Designing a minibinder for a fly lipid-recognition protein

The target is an MD-2-related lipid-recognition domain-containing protein from Drosophilinae. The site considered here consists mostly of loops, with a few residues from strands and a helix.

Target sequence: MWLQLGLWMLLNEATHARLLKFTNVKCLELPTNGGFCRYDYCRLKVVRRNHVELSLKVTLLELPVTNLTTRLQCFQRRDGYRPFLYNILFDFCKLMGARKYQLSFERFVFDTIRQHSNFNHTCPWTENYMMVDKFALDINKMNMPVPPGVYRLDFTFYAYGIARSLTQVYFEKLD

The starting binder, 76 residues long: SNEEPLEYYVDLFAESGDFSESYEQSVLNWIEQIVNEVYGDEEDEDDEDALSPEEREELLQKLKQRYLERAEEIKQ

Folding the sequences together gives this model.
Amino acid sequence: MWLQLGLWMLLNEATHARLLKFTNVKCLELPTNGGFCRYDYCRLKVVRRNHVELSLKVTLLELPVTNLTTRLQCFQRRDGYRPFLYNILFDFCKLMGARKYQLSFERFVFDTIRQHSNFNHTCPWTENYMMVDKFALDINKMNMPVPPGVYRLDFTFYAYGIARSLTQVYFEKLD
Amino acid sequence: SNEEPLEYYVDLFAESGDFSESYEQSVLNWIEQIVNEVYGDEEDEDDEDALSPEEREELLQKLKQRYLERAEEIKQ
């Protein structure tokens, strides 16, 4: 009895699955948007246990877009969400137009999204939308060291120096 | 800026507050992967950033040591 219980507990610990999944999303038009853009949809879909897909679409009402800056800020949940490691302001147009692989957190983030989006060209942005479709996190593609925990990643988009929208993506990592 | 030096990320990872062996190994593995990806393309003769195998190994050890020392400082 005791040896079988101990072995069962060890086997369960050895088979504990790693996990990386979306837990919530909030898409906010900021007060200063001024009719620059709107969210058409912003949702998560649970496809199966521990597999959650993000889909969102933003319509751009002022085209072409030649000036787009993004703040990417990470929060870790402890007693509330607290700033954690990353607070990065970057030129989105330059990021999309970079020809050489560049090591940065923002590059890593958008490279993981790329195949599920129309983020496949630089500015001038002439399409009247920006879209992510059925994107799920994949622990096997997470090559950045991240402690286990519950996180929020804020994407604040500025067009022509004005804050237009905020996308808040919530996710969980378990090792 | 859309680019930061490798030491910036090494210091960030040490400052995460996770001192487990599994997290440490993930950081050390990341350092190896990234140095090879950033400095290891000898096929591109015009790449000013390419390093010899010996230079890459020296950089690897320097970054790993930087991580371990910074993590130990924070742990205490």
């Amino acid at each position: 009895m005791w040896l079988q219980l101990g072995l069962w507990m060890l086997l369960n610990e050895a088979t504990h699955a790693r996990l990386l999944k979306f837990t919530n999303v909030k898409c906010l038009e900021l007060p200063t948007n001024g009719g620059f853009c709107r969210y058409d949809y912003c949702r998560l879909k649970v496809v199966r246990r521990n597999h959650v897909e993000l889909s969102l679409k933003v319509t751009l009402l002022e085209l072409p877009v030649t000036n787009l800056t993004t703040r990417l800020q990470c929060f870790q949940r402890r007693d509330g969400y607290r700033p954690f490691l990353y607070n990065i302001l970057f030129d989105f147009c330059k990021l999309m137009g970079a020809r050489k692989y560049q090591l940065s957190f923002e590059r890593f983030v958008f490279d993981t999204i790329r195949q599920h989006s129309n983020f496949n060209h630089t500015c001038p942005w002439t399409e009247n939308y920006m879209m992510v479709d059925k994107f799920a996190l994949d622990i096997n593609k997470m090559n950045m060291p991240v402690p286990p925990g519950v996180y929020r990643l804020d994407f604040t988009f500025y067009a022509y120096g004005i804050a237009r929208s905020l996308t808040q993506v919530y996710f969980e990592k378990l090792d | 800026s859309n680019e930061e030096p490798l030491e910036y990320y090494v210091d960030l990872f040490a400052e995460s507050g996770d001192f487990s062996e599994s997290y440490e190994q993930s950081v050390l593995n990341w350092i190896e992967q990234i140095v090879n990806e950033v400095y290891g393309d000898e096929e591109d003769e015009d790449d000013e950033d390419a390093l010899s195998p010996e230079e890459r190994e020296e950089l690897l050890q320097k970054l790993k040591q930087r991580y371990l020392e910074r993590a130990e400082e924070i742990k205490q």

All structures and outcomes below come from computation, and none has been measured in an experiment.

The binder presents two helices to the site. On the first, Leu6 rests against target Leu103, Tyr9 meets target Tyr86 and Ser104 and hydrogen-bonds to the Phe105 backbone, Leu12 covers target Leu85 and Tyr86, and Phe13 lies against target Met144 and Pro145. Binder Ser16 and the loop residue Asp18 touch target Pro147. On the second helix, Tyr23 and Val27 face the target's Pro145 to Pro147 loop, Trp30 spans target Leu103, Met144 and Pro145, and Ile34 also meets Leu103. Each mutant is made from, and compared with, the working design, meaning the best so far.

The first mutant changes Tyr9 to Leu, Val27 to Ile and Gln33 to Ser, and gives a predicted loss. Leucine only grazes the target and cannot make the tyrosine's hydrogen bond. Ile27 keeps the contact with target Pro145, and Gln33 was peripheral, so position 9 is the likeliest cause, although the replacements are not separated.

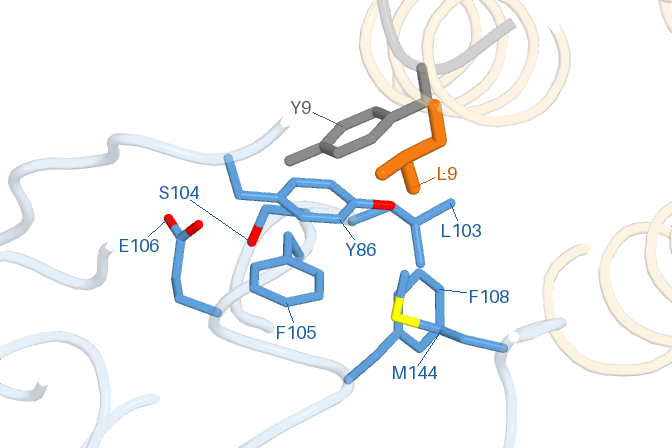
Tyr9 to Leu, with the old side chain gray, the new one orange, and target residues including Tyr86, Ser104 and Phe105 blue. These views use one predicted model apiece and draw its polar contacts as dashes; the description keeps to bonds found in a majority of the models.

Combining Leu6 to Gln, Tyr23 to Phe and Asp47 to Glu leaves the prediction about level. The binder shifts, Gln6 only brushes target Leu103, and Phe23 keeps target Pro145 and Pro147 but not Val146. Loop position 47 has no lasting contact either way. The Tyr23 hydroxyl thus appears dispensable in this setting. None of these replacements is kept.

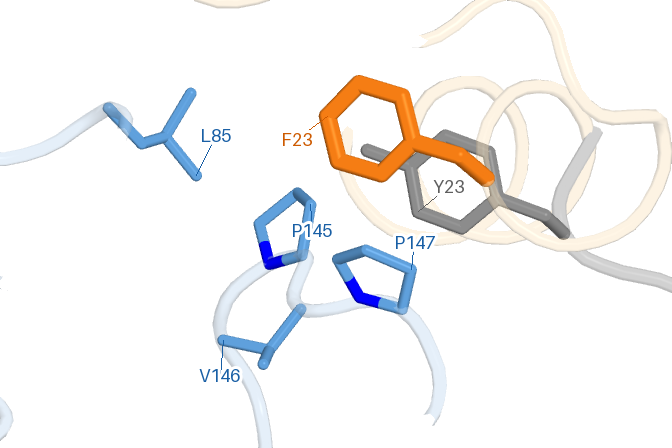
Tyr23 to Phe beside target Leu85, Pro145, Val146 and Pro147.

Glu4 to Ile with Val27 to Ile brings a large predicted loss. Glu4, on the first helix, had only skimmed target Leu103, and Val27 had rested against target Pro145. The mutant cannot be placed reliably on the target, so its contacts offer no explanation.

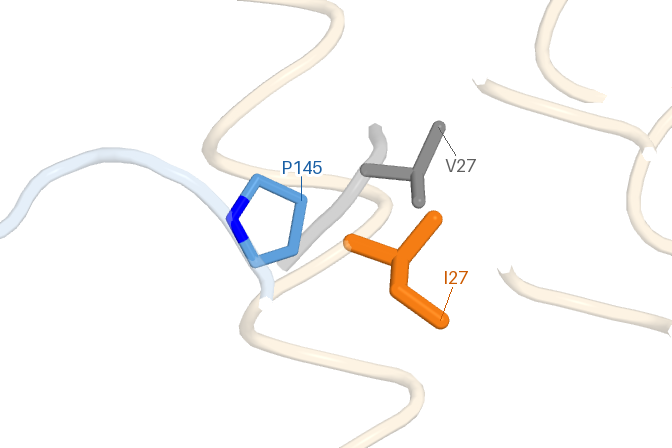
Val27 to Ile beside target Pro145.

Changing Leu12 to Thr and Asp18 to Asn produces a predicted loss, again without a dependable bound structure. Threonine is shorter and more polar than leucine and may cover target Leu85 and Tyr86 poorly, but the replacement next to target Pro147 could also be responsible.

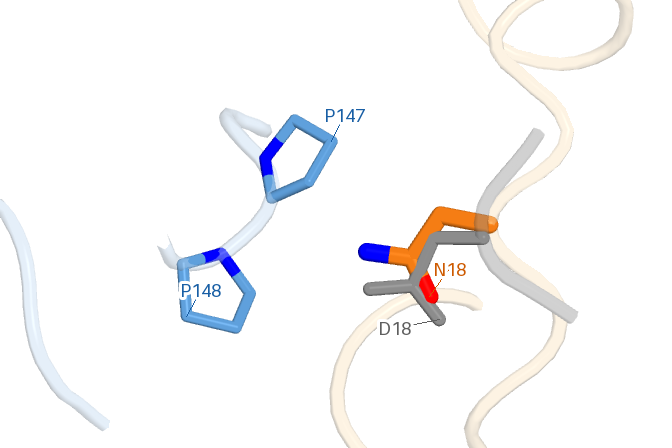
Asp18 to Asn near target Pro147 and Pro148, with the mutant laid onto the earlier design's pose.

Asp18 to Asn alone also gives a predicted loss. Asparagine still touches target Pro147, while binder Phe13 loses target Met144. Since the replacement removes a negative charge with little change in size, the carboxylate may help through electrostatics or by shaping the binder's loop.

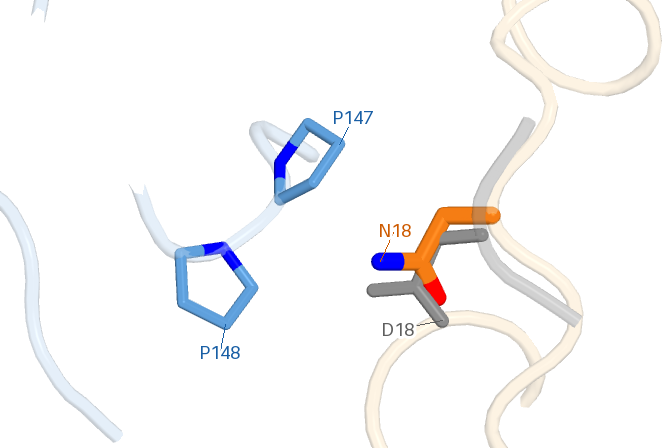
Asp18 to Asn beside target Pro147 and Pro148.

Ser16 to Ala, on the first helix, yields a predicted gain. Serine met only target Pro147, whereas alanine also meets Phe84 and Leu85. A methyl group probably suits these nonpolar neighbors better than a hydroxyl, which is costly to withdraw from water, and alanine also favors a helix. This mutant becomes the working design.

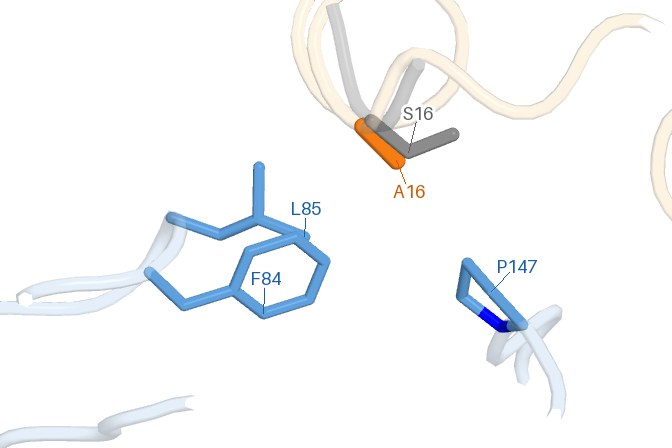
Ser16 to Ala among target Phe84, Leu85 and Pro147.

With Ser1 to Thr and Leu12 to Phe, the predicted loss is large, and no trustworthy placement emerges. The terminal Ser1 had only glancing contacts, while Leu12 sat against target Leu85 and Tyr86. A rigid ring may fit there less well than a branched side chain, though both are hydrophobic.

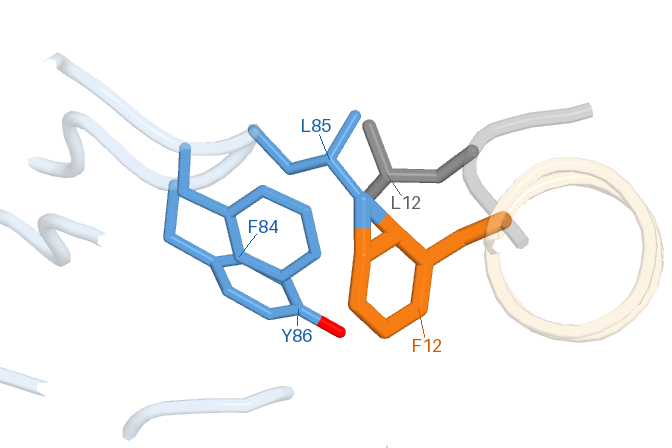
Leu12 to Phe beside target Phe84, Leu85 and Tyr86.

Ser1 to Tyr, Tyr9 to Ile and Asp18 to Phe together lead to a predicted loss. Tyr1 finds no stable partner, and Ile9 reaches target Ser104 and Phe108 without the hydrogen bond to Phe105. Phe18 adds target Pro148, but the binder shifts and its Ala16 leaves target Leu85 and Pro147. The new contacts apparently fail to make up for the old.

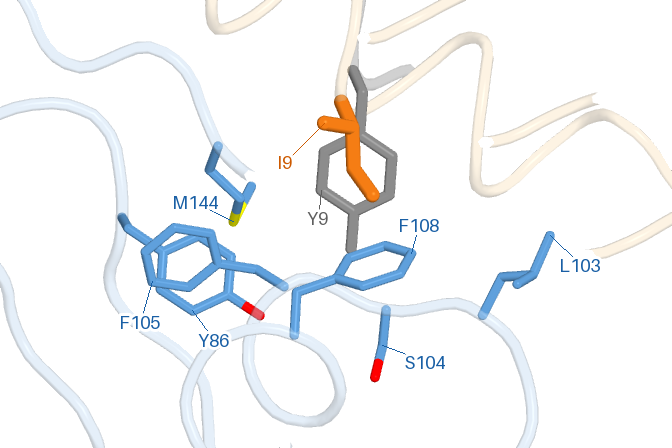
Tyr9 to Ile among target residues including Ser104, Phe105 and Phe108.

Tyr9 to Phe makes no appreciable difference to the prediction. The hydrogen bond disappears, but the ring lies among target Leu103, Ser104, Phe105, Phe108 and Met144, and binder Trp30 gains a hydrogen bond to the target's Asn143 backbone. This suggests that the ring matters more than the hydroxyl, or that the new contacts compensate. The working design keeps Tyr9.

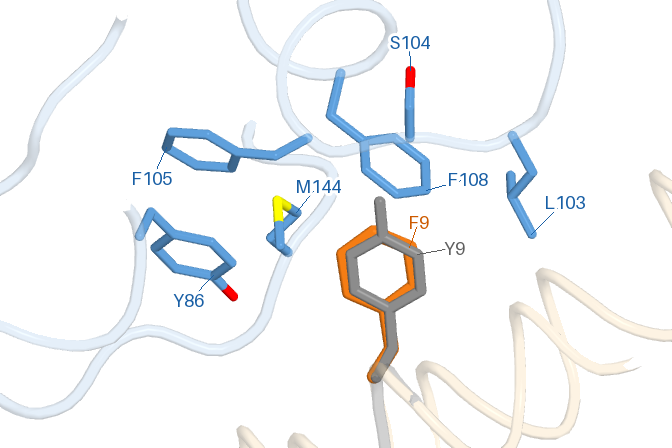
Tyr9 to Phe among target residues including Leu103, Phe105, Phe108 and Met144.

On the second helix, Ser26 to Gln and Ile34 to Thr give a predicted gain. Serine scarcely reached target Pro145. The longer glutamine lies against it and hydrogen-bonds to the target's Val146 backbone, Lys173 and Asp175, as its amide can both donate and accept. Thr34 keeps the contact with target Leu103. Gln26 is the more plausible source of the gain, though it is not tested alone, and both replacements are carried forward.

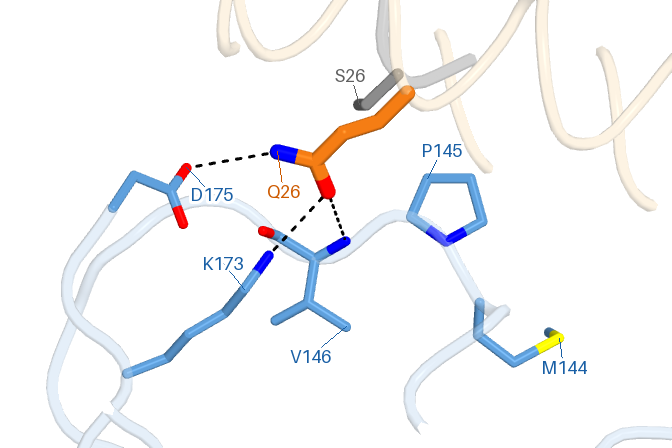
Ser26 to Gln near target Pro145, Val146, Lys173 and Asp175.

Pairing Tyr9 to His with Leu12 to Phe causes a large predicted loss. Histidine hydrogen-bonds to the backbone of target Leu103 instead of Phe105 and gives up Ser104. Phe12 still covers target Leu85 and Tyr86, but binder Ala16 loses Leu85, perhaps because the larger ring crowds it. Either replacement could contribute.

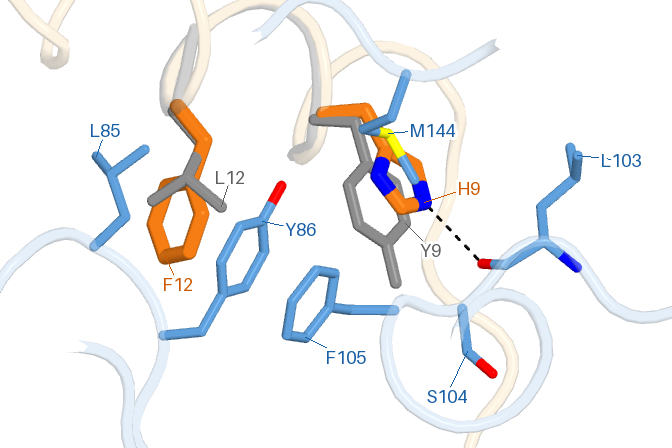
Tyr9 to His and Leu12 to Phe near target Leu85, Tyr86, Leu103 and Phe105.

Asn2 to Tyr, Tyr9 to Val and Phe13 to Leu, all on the first helix, result in a large predicted loss. Tyr2 makes no lasting contact and Val9 only faint ones, while Leu13 retains target Met144 and Pro145. The binder moves, and its Gln26 loses target Pro145 and the bond to Val146. Shrinking neighboring aromatic residues may therefore disturb the other helix too.

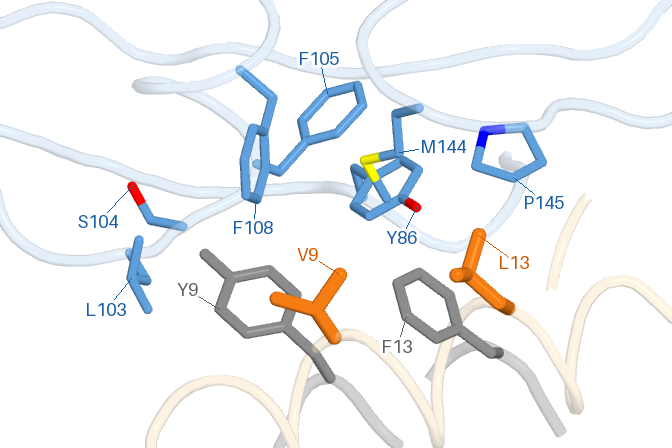
Tyr9 to Val and Phe13 to Leu near target Ser104, Phe108, Met144 and Pro145.

For Tyr23 to Glu alone, a large loss is predicted. Tyrosine lay along target Pro145, Val146 and Pro147, and the mutant has no reliable bound arrangement. Aromatic rings stack well against prolines, whereas a carboxylate prefers water, which would explain why phenylalanine was tolerated here and glutamate is not.

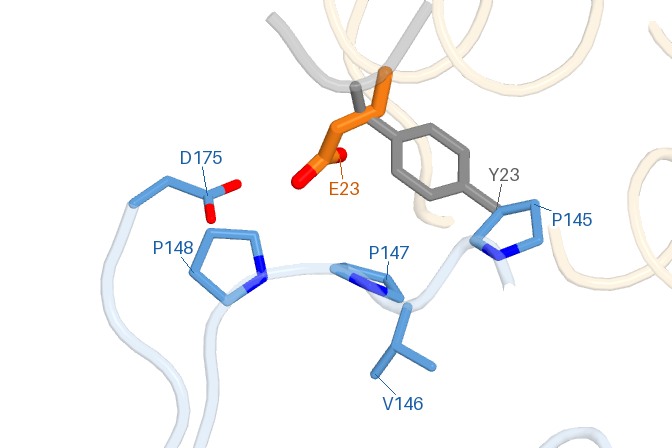
Tyr23 to Glu beside target Pro145, Val146 and Pro147.

Glu15 to Lys with Ala16 to Ser leaves the prediction essentially unchanged. Position 15, on the first helix, only brushes target Leu85 with either charge, and Ser16 keeps target Phe84 but loses Leu85 and Pro147. The contacts do not explain why undoing an earlier gain costs so little. Lys15 may compensate, or alanine may matter less in this background. The working design stays as it is.

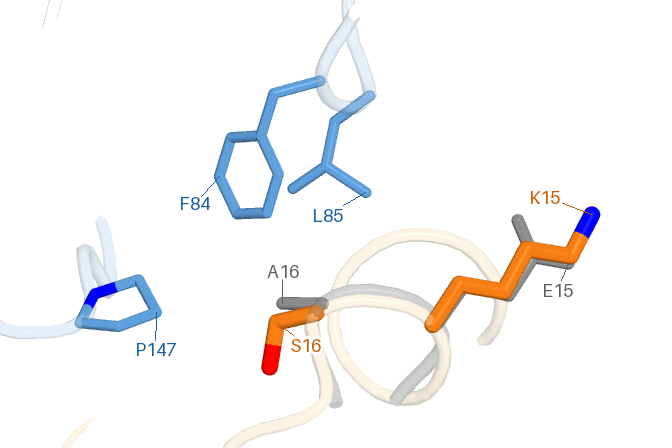
Ala16 to Ser and Glu15 to Lys near target Phe84, Leu85 and Pro147.

Changing Tyr9 to Lys and Gln26 to Met ends in a predicted loss. Lysine trades the tyrosine's contacts for a hydrogen bond to target Gln102, and binder Leu6 loses target Leu103. Methionine still lies against target Pro145 but lacks glutamine's hydrogen bonds. Both replacements remove plausible anchors, and their shares cannot be separated.

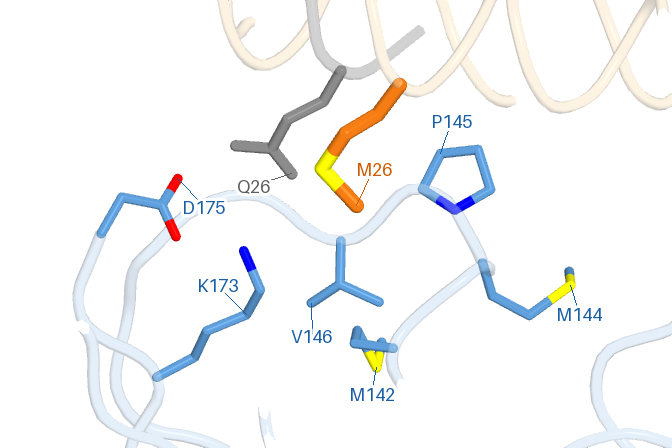
Gln26 to Met near target Pro145, Val146, Lys173 and Asp175.

Pro5 to Ala, Glu15 to Arg and Val38 to Ile produce a predicted gain. Neither Pro5 nor Val38 had a persistent contact. Now Ala5, on the first helix, meets target Leu103, and Ile38, on the second, reaches target Tyr101. Arg15 remains marginal, and Ala16 loses target Pro147. Wider nonpolar coverage and a more regular helix without proline may both help, but no single replacement can be credited. All three are kept.

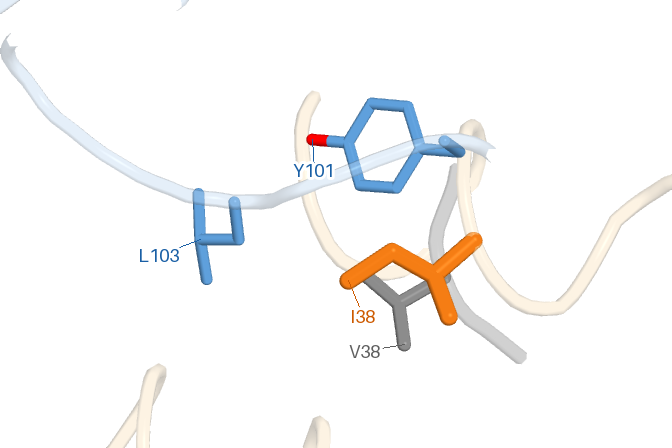
Val38 to Ile beside target Tyr101 and Leu103.

This mutant is the best overall, with a confidently modelled interface and a large predicted gain over the start. It carries Ala5, Arg15, Ala16, Gln26, Thr34 and Ile38.

Final sequence: SNEEALEYYVDLFARAGDFSESYEQQVLNWIEQTVNEIYGDEEDEDDEDALSPEEREELLQKLKQRYLERAEEIKQ

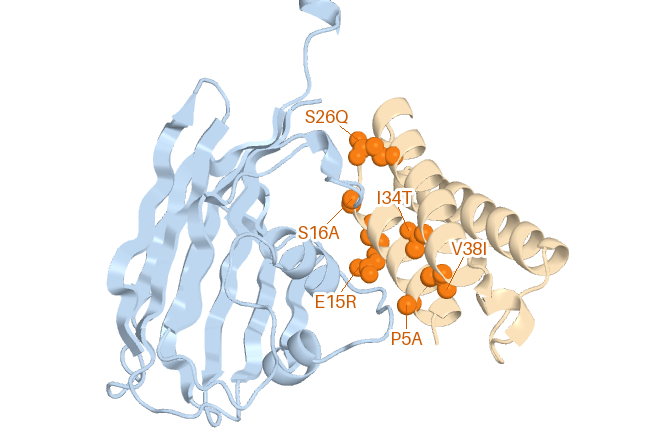
The final complex, with the target pale blue, the binder pale orange, and side chains that differ from the start as orange spheres.

Against this target, the predictions favor a mostly nonpolar face built around aromatic residues: tyrosine or phenylalanine at binder positions 9 and 23, with Phe13 and Trp30 over target Met144 and Pro145, although neither of the latter is tested alone. They favor leucine at 12 and a small residue, preferably alanine, at 16 beside target Leu85, with aspartate at 18. Judging from combined replacements, they also favor glutamine at 26, hydrogen-bonding to target Val146, Lys173 and Asp175, and nonpolar contacts from positions 5 and 38 to target Leu103 and Tyr101. They argue against glutamate at 23 and asparagine at 18 and, less directly, against aliphatic residues, histidine or lysine at 9 and threonine or phenylalanine at 12.